# Editing a minibinder against an E. coli PTS EIIA domain

The target is the PTS EIIA type-2 domain of the putative frv operon regulatory protein from Escherichia coli.

Target sequence: RFFSAPGSFHYSNVRGESWQHITRQICAQLVAQHHITADEAQRIIAREGEGENLIVNRLAIPHCWSEQERRFRGFFITLAQPVEVNNEVINHVLIACAAADARHELKIFSYLASILCQHPAEIIAGLTGYEAFMELLHKG

Starting minibinder, 63 residues: HKMSKKEKLEAILKILIAFLSDMPPSDEDEDILKYLKKLLKRVEAGEDVEEIIKEFKEEFEED

The two are predicted to dock like this:
């Protein structure tokens, strides 16, 4: 309901690949598949390049606000191997594109944040894909 | 690896503040941002975490 459910996304990152490059490739895939716009991708990439990365329990959450979309869109990506970002190790990426409706979208993010903070990092890091992620959200 | 209630509330508030700080401002969004920052200051000051959690849930999780 809150996220796109087209299935699990994967990125087969190579050892030594920078977070900036990983972010660009994930966004390019989502743009090519018409899940996000080029403008949304550019906003996400620019923010991740500024070094202000949102990371919760080994899940990185690159995000932007979209003025043209009315629904929250989340895309859950599993990385082939762990990546270090600002001294944090991540295993998954959740690309989050929020609608410009602060009260509604904050309820969604409040719920997401609450669930992520209630579970040990190894549970989050061990998620196998979108369906397991959604089960975690529904259980809690 | 297991977060205390205070640590969870701090993390949640910081996540929400980060998201809202990137949003194009409106008067209502700015008021929400100020409110969240005020809650975080109260948690950091050692106020009763259980009461702050109750206030937060009533404001943001009931709707």

The site is a hydrophobic stretch formed by target Leu54, Val56, Leu106, Phe109 and Ala113, with His63 and Trp65 toward one end and Cys117 toward the other. Target Arg47, Arg103 and Lys107 add positive charge. The binder's first helix lays Ile12, Ile15, Leu16 and Phe19 along this surface, while the following loop and the other two helices add further contacts.

All structures here are predicted, and each outcome comes from comparing computed interfaces rather than from measurement. Every design is made by editing the best design so far.

## Alanine 18 to valine, aspartate 29 to asparagine, glutamate 61 to aspartate

In the first helix, Ala18 grazes target Arg47 and His63. Asp29, in the second, rests on target Ala102, and Glu61, in the third, hydrogen-bonds to target Ser110. This variant is predicted to bind more tightly than the start, and all three edits carry forward.

Val18 reaches target Leu54, while Asn29 and Asp61 make only glancing contact. Binder Phe60 also settles against target Arg103. Added packing may explain the gain, but the edits cannot be separated.

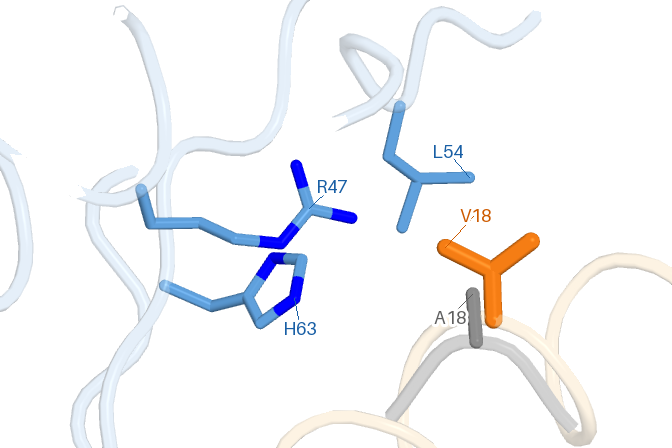
Alanine 18 to valine, with the old side chain gray, the new one orange, and target Arg47, Leu54 and His63 blue. These views use one predicted model apiece and draw its polar contacts as dashes; some don't hold up in repeat predictions, and the text doesn't count them.

## Isoleucine 12 to alanine, isoleucine 15 to valine, phenylalanine 19 to isoleucine

Along the first helix, Ile12 covers target Ala113 and Ser114, and Ile15 meets target Leu54, Val56 and Ala113. Phe19 now lies against target His63, Ala98, Glu105 and Phe109. With these edits, predicted binding is diminished.

Ala12 touches target Cys117 instead, Val15 loses target Val56, and Ile19 meets target Leu54, Trp65 and Phe109. Shrinking three neighbours at once probably thins the hydrophobic face too much.

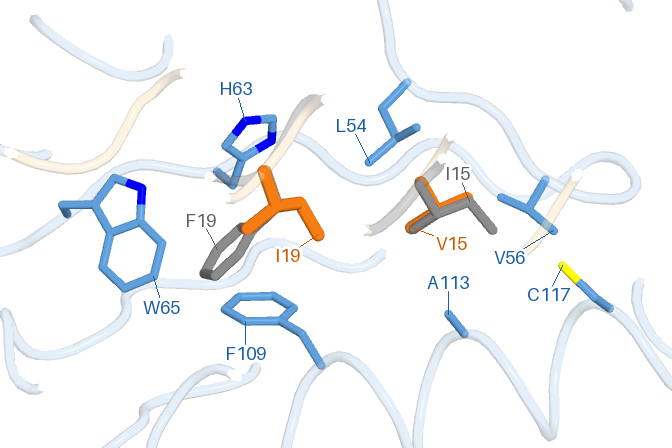
Phenylalanine 19 to isoleucine and isoleucine 15 to valine, beside target Leu54, Val56, Trp65 and Phe109.

## Isoleucine 15 to leucine, proline 24 to leucine

Ile15 sits on target Leu54, Val56 and Ala113, and the loop residue Pro24 on target Trp65. Against the best design so far, this pair is modelled to bind worse.

Both leucines keep those partners, so their contacts do not explain the loss. Elsewhere, binder Glu59 loses its salt bridge to target Arg103. A changed side-chain shape or a looser loop may shift the binder.

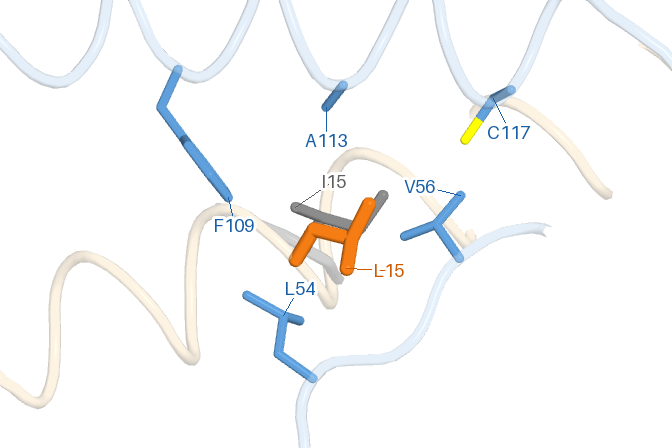
Isoleucine 15 to leucine, with target Leu54, Val56 and Ala113.

## Leucine 16 to tyrosine, glutamate 62 to asparagine

Leu16 lies mid-interface against target Leu106, Phe109 and Ser110, while Glu62, ending the third helix, brushes target Lys107. The prediction, in short, is weaker binding.

The binder cannot be placed reliably, so there are no new contacts to read. A large ring with a hydroxyl plausibly fits poorly where leucine sat.

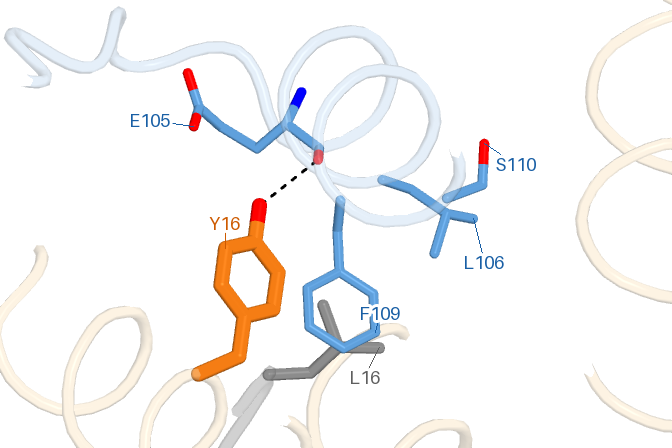
Leucine 16 to tyrosine, with target Leu106, Phe109 and Ser110.

## Isoleucine 12 to alanine, phenylalanine 60 to glutamate

Ile12 contacts target Ala113 and Ser114, and Phe60, in the third helix, leans on target Arg103 and Leu106. The computed outcome is probably negative for binding.

Ala12 keeps only target Ala113, and Glu60 hydrogen-bonds to target Ser110. That bond may not repay the hydrophobic cover lost at the two positions.

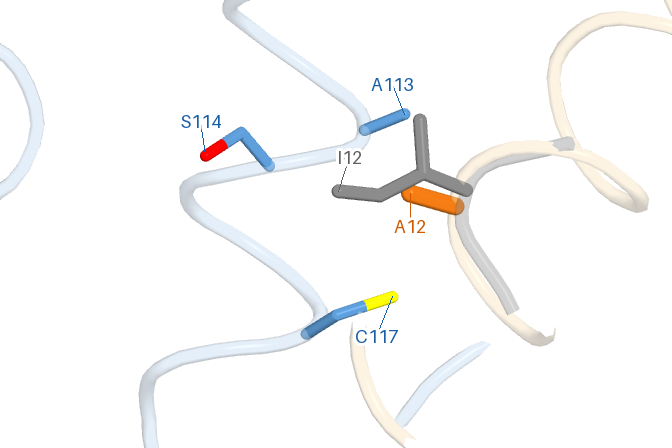
Isoleucine 12 to alanine, facing target Ala113, Ser114 and Cys117.

## Phenylalanine 19 to valine, phenylalanine 60 to leucine

The Phe19 ring touches target His63, Ala98, Glu105 and Phe109, and the Phe60 ring target Arg103 and Leu106. This variant is expected to bind about as tightly as the best design so far, which stays in place.

Val19 contacts target Trp65 and Phe109, and Leu60 makes a backbone hydrogen bond with target Lys107. Apparently neither position has to be aromatic.

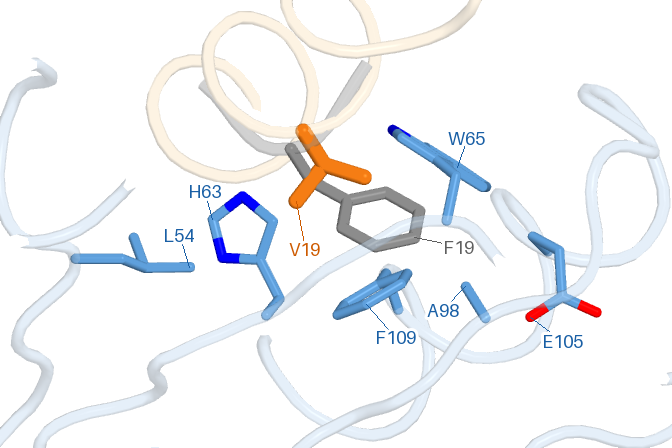
Phenylalanine 19 to valine, among target His63, Trp65 and Phe109.

## Isoleucine 12 to tyrosine, phenylalanine 56 to methionine

Ile12 lies over target Ala113 and Ser114, and Phe56, in the third helix, over target Ser110. Predicted binding is preserved, and the edits are not kept.

Tyr12 spans all three target residues, while Met56 makes no lasting contact. One may offset the other, or both may matter little.

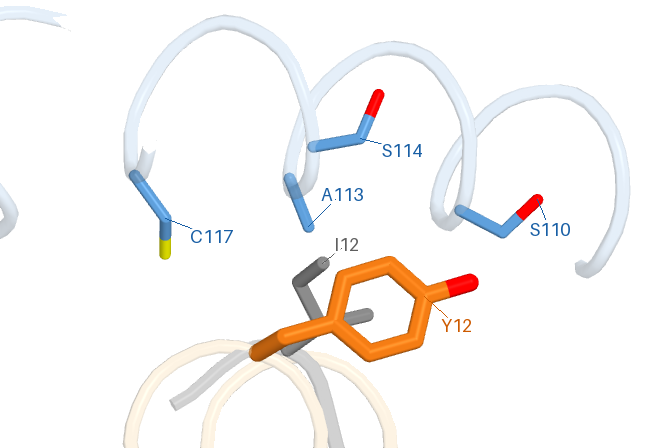
Isoleucine 12 to tyrosine, with target Ser110, Ala113 and Ser114.

## Leucine 16 to serine, glutamate 62 to aspartate

Leu16 nestles among target Leu106, Phe109 and Ser110, and Glu62 just reaches target Lys107. This design is predicted to bind worse than the best design so far.

Ser16 retains only target Leu106, while Asp62 stays as marginal as the glutamate. Taken with the tyrosine result, this suggests that position 16 needs a medium-sized hydrophobic side chain, though both designs also changed position 62.

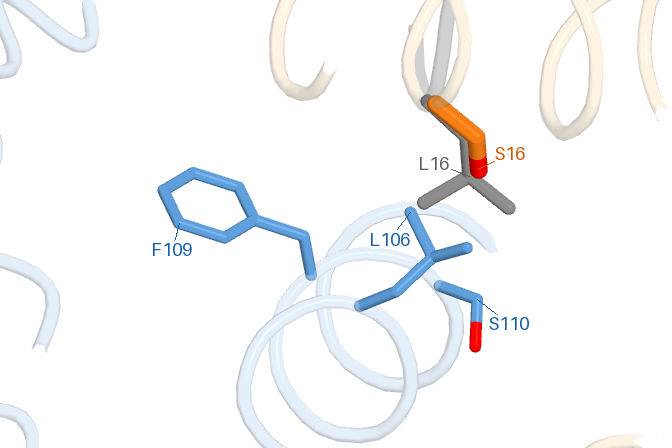
Leucine 16 to serine, facing target Leu106, Phe109 and Ser110.

## Lysine 8 to tryptophan, phenylalanine 19 to valine, phenylalanine 60 to valine

Lys8, early in the first helix, skims target Cys117. Phe19 occupies the patch around target His63 and Phe109, and Phe60 meets target Arg103 and Leu106. The short prediction is no likely change.

Trp8 lies against target Ser114, Cys117 and Gln118 and hydrogen-bonds to the Ser114 backbone. Val19 keeps just target Phe109, and Val60 touches target Leu106 and Lys107. The extra contact at the edge brings no net gain in this combination.

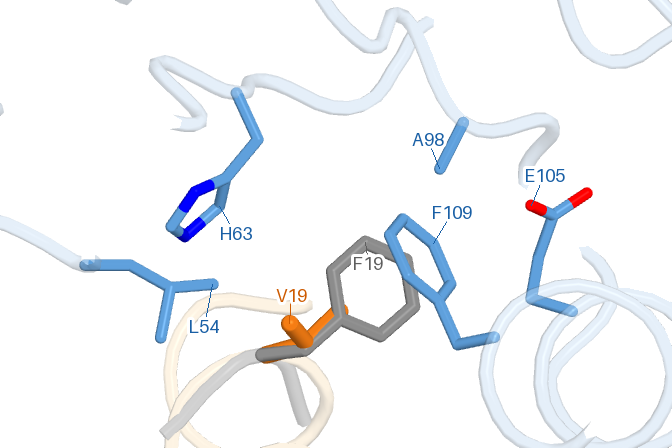
Phenylalanine 19 to valine, with target His63, Glu105 and Phe109.

## Isoleucine 12 to alanine, phenylalanine 19 to isoleucine

Ile12 rests on target Ala113 and Ser114, and Phe19 on target His63, Ala98, Glu105 and Phe109. The computed comparison comes out flat.

Ala12 holds target Ala113, and Ile19 gathers target Leu54, His63, Trp65 and Phe109. The second design differed only in also having Val15, so shortening position 15 appears costly in this already trimmed setting.

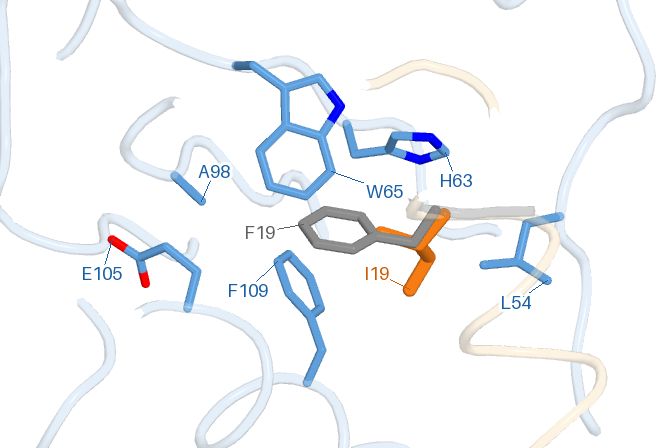
Phenylalanine 19 to isoleucine, among target Leu54, His63, Trp65 and Phe109.

## Phenylalanine 19 to leucine, aspartate 22 to tryptophan

Phe19 sits by target His63 and Phe109. Asp22, closing the first helix, forms a salt bridge with target Arg47, a hydrogen bond with target His63 and a backbone hydrogen bond with target Trp65. The variant is modelled to bind about as tightly as the best design so far.

Leu19 contacts target Leu54, His63 and Phe109. Trp22 gives up the salt bridge but lies against target Arg47, Glu52 and His63 and hydrogen-bonds to Glu52, which may compensate.

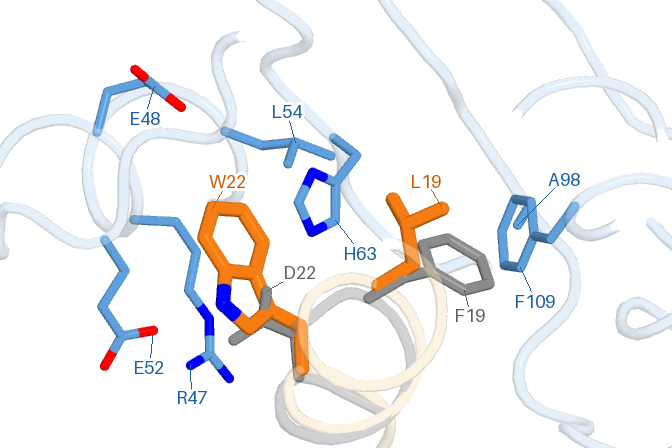
Aspartate 22 to tryptophan and phenylalanine 19 to leucine, with target Arg47, Glu52, His63 and Phe109.

## Glutamate 59 to serine, glutamate 62 to asparagine

In the third helix, Glu59 holds target Arg103 through a salt bridge and a backbone hydrogen bond, and Glu62 grazes target Lys107. With both acids replaced, predicted binding is preserved.

Ser59 hardly reaches target Arg103, and Asn62 has no stable partner. The salt bridge seems to contribute little, as is common for ion pairs exposed to water.

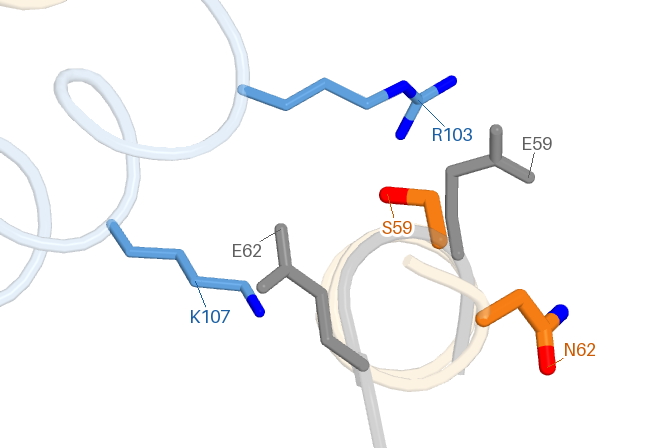
Glutamate 59 to serine and glutamate 62 to asparagine, near target Arg103 and Lys107.

## Phenylalanine 19 to isoleucine, glutamate 62 to asparagine

Phe19 contacts target His63, Ala98, Glu105 and Phe109, while Glu62 sits at the fringe by target Lys107. This pair is expected to bind as well as the best design so far.

Ile19 meets target Leu54, Trp65 and Phe109, with a backbone hydrogen bond to Trp65, and Asn62 remains peripheral. An aliphatic side chain again seems an adequate substitute for the ring.

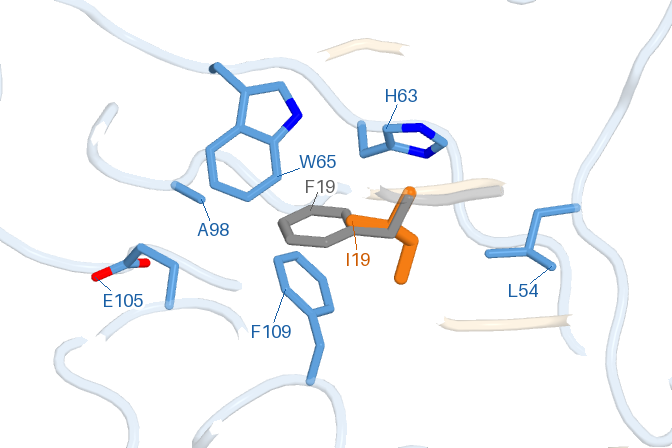
Phenylalanine 19 to isoleucine, beside target Leu54, Trp65 and Phe109.

## Phenylalanine 19 to valine, phenylalanine 60 to valine, aspartate 61 to tryptophan

Phe19 covers the patch around target Phe109, Phe60 touches target Arg103 and Leu106, and Asp61 brushes target Lys107. In brief, the prediction is unchanged binding.

Val19 retains only target Phe109, Val60 meets target Leu106 and Lys107, and Trp61 leans on that same lysine. Binder Glu62 and Asp63 form salt bridges as Glu59 loses its own, suggesting that this end of the binder has several comparable arrangements.

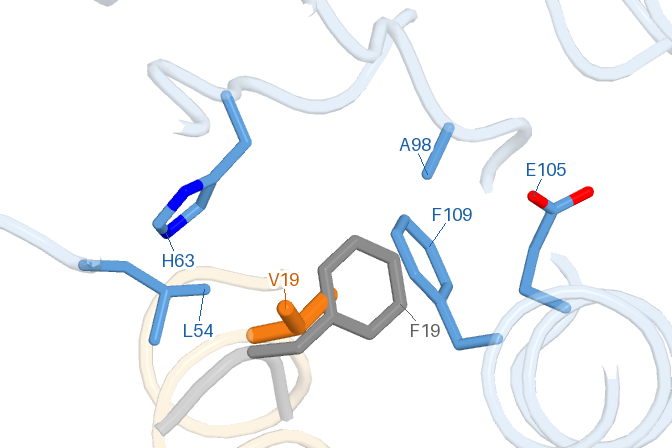
Phenylalanine 19 to valine, near target Leu54, His63 and Phe109.

## Lysine 8 to glutamine, isoleucine 12 to alanine, phenylalanine 19 to isoleucine

Lys8 just reaches target Cys117, Ile12 covers target Ala113 and Ser114, and Phe19 lies by target His63 and Phe109. The computed effect on binding is flat, so the first edited design remains the best design so far.

Gln8 rests on target Cys117 and Gln118, Ala12 on target Ala113, and Ile19 on target Leu54, Trp65 and Phe109. The latter two edits were already neutral together, so the glutamine appears to add little.

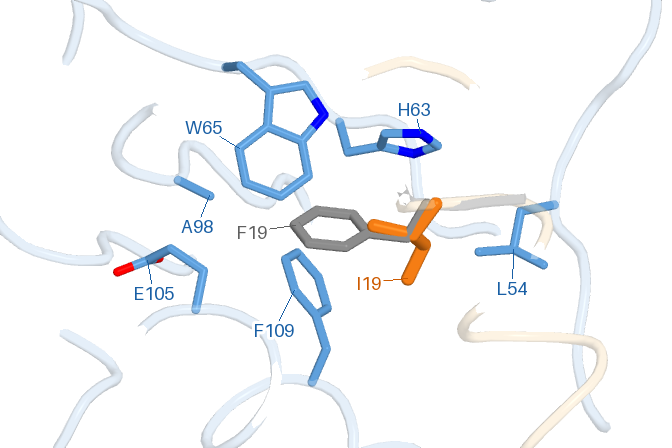
Phenylalanine 19 to isoleucine, facing target Leu54, Trp65 and Phe109.

## Phenylalanine 19 to tyrosine, aspartate 22 to tryptophan, isoleucine 32 to tyrosine

Phe19 adjoins target Glu105 and Phe109, Asp22 pairs with target Arg47, and Ile32, in the second helix, skims target Ala102, Arg103 and Leu106. This variant is predicted to bind less tightly than the best design so far.

Tyr19 hydrogen-bonds to target Glu105 and Tyr32 to target Arg103, while Trp22 lies on target Arg47 and Glu50. The salt bridges from binder positions 22 and 59 both disappear. Three larger side chains may crowd the interface more than the new hydrogen bonds can repay.

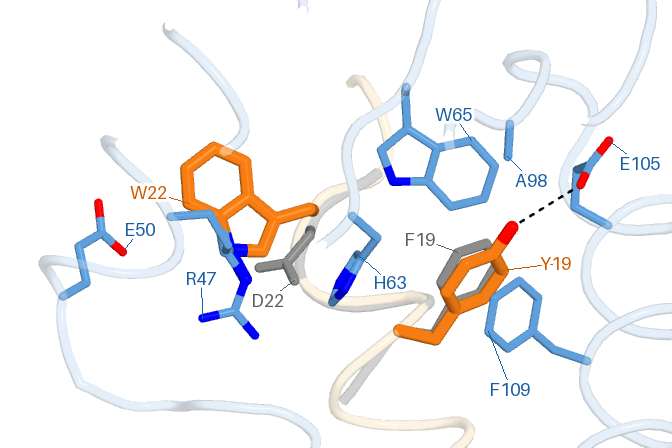
Phenylalanine 19 to tyrosine and aspartate 22 to tryptophan, with target Arg47, Glu50, Trp65 and Glu105.

## Phenylalanine 19 to isoleucine, methionine 23 to phenylalanine

Phe19 touches target His63, Ala98, Glu105 and Phe109, and Met23, in the loop after the first helix, touches target Ala100 and Ala102. Predicted binding is enhanced, and both edits carry forward.

Ile19 sits among target Leu54, His63, Leu106 and Phe109. Phe23 keeps the methionine's partners and adds target Trp65, Ala98 and Glu105, the last two inherited from Phe19. Earlier designs with Ile19 brought no gain, so the new ring filling this recess is the likelier cause, though it may depend on its smaller neighbour.

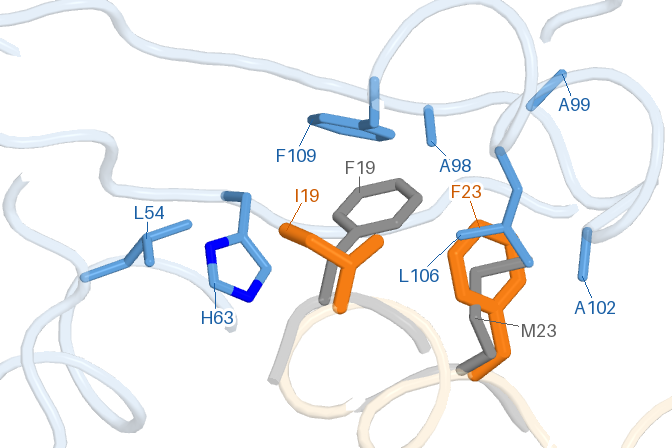
Methionine 23 to phenylalanine and phenylalanine 19 to isoleucine, with target Leu54, Ala98, Ala102 and Phe109.

## Isoleucine 15 to valine, glutamate 59 to serine

Ile15 contacts target Leu54, Val56 and Ala113, and Glu59 pairs with target Arg103. Against the best design so far, this one is modelled to bind slightly better, and both edits are kept.

Val15 lets go of target Val56, and Ser59 only grazes target Arg103. Meanwhile binder Lys8 settles on target Cys117, and binder Asp63 on target Arg103. These contacts do not clearly explain the small gain. Val15 may be tolerated here because Ile12 is intact and Phe23 adds support.

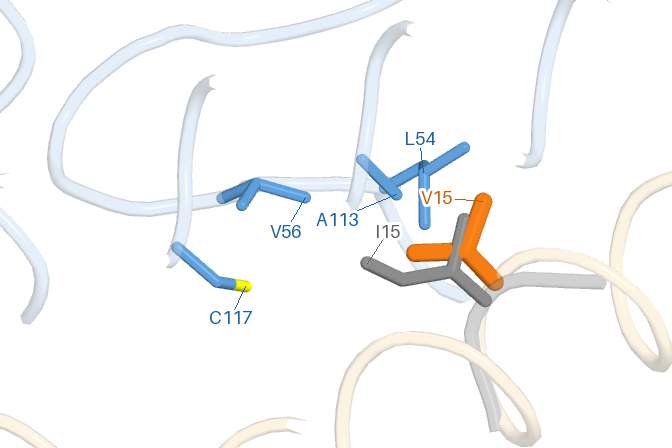
Isoleucine 15 to valine, with target Leu54, Val56 and Ala113.

## The final design and what the target wants

That last design is the best overall, carrying Val15, Val18, Ile19, Phe23, Asn29, Ser59 and Asp61. It is predicted to bind far better than the start, with moderate confidence in the modelled interface.

Final sequence: HKMSKKEKLEAILKVLIVILSDFPPSDENEDILKYLKKLLKRVEAGEDVEEIIKEFKESFDED

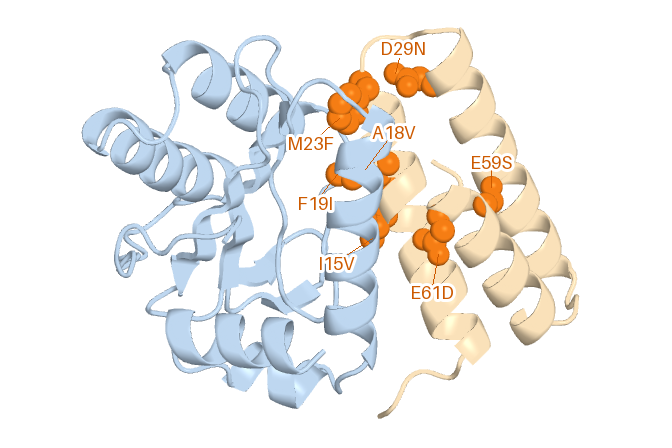
The final complex, with the target pale blue, the binder pale orange and side chains that differ from the start as orange spheres.

The predictions favor a continuous hydrophobic face on the binder's first helix. Leucine suits position 16, against target Leu106 and Phe109, and isoleucine or, depending on context, valine suits position 15, against target Leu54 and Ala113. Position 19 accepts several nonpolar side chains, all reaching target Phe109, and fares best as isoleucine paired with Phe23 beside target Trp65. Position 12 tolerates a range of sizes.

Around this core, Asp22 complements target Arg47 and His63, although tryptophan can stand in, and position 60 probably prefers to stay hydrophobic. Extra contacts at position 8 and salt bridges from the third helix show no clear benefit. The predictions argue against a small polar or bulky aromatic residue at 16, trimming 12, 15 and 19 together without other support, pairing leucines at 15 and 24, and enlarging 19, 22 and 32 at once.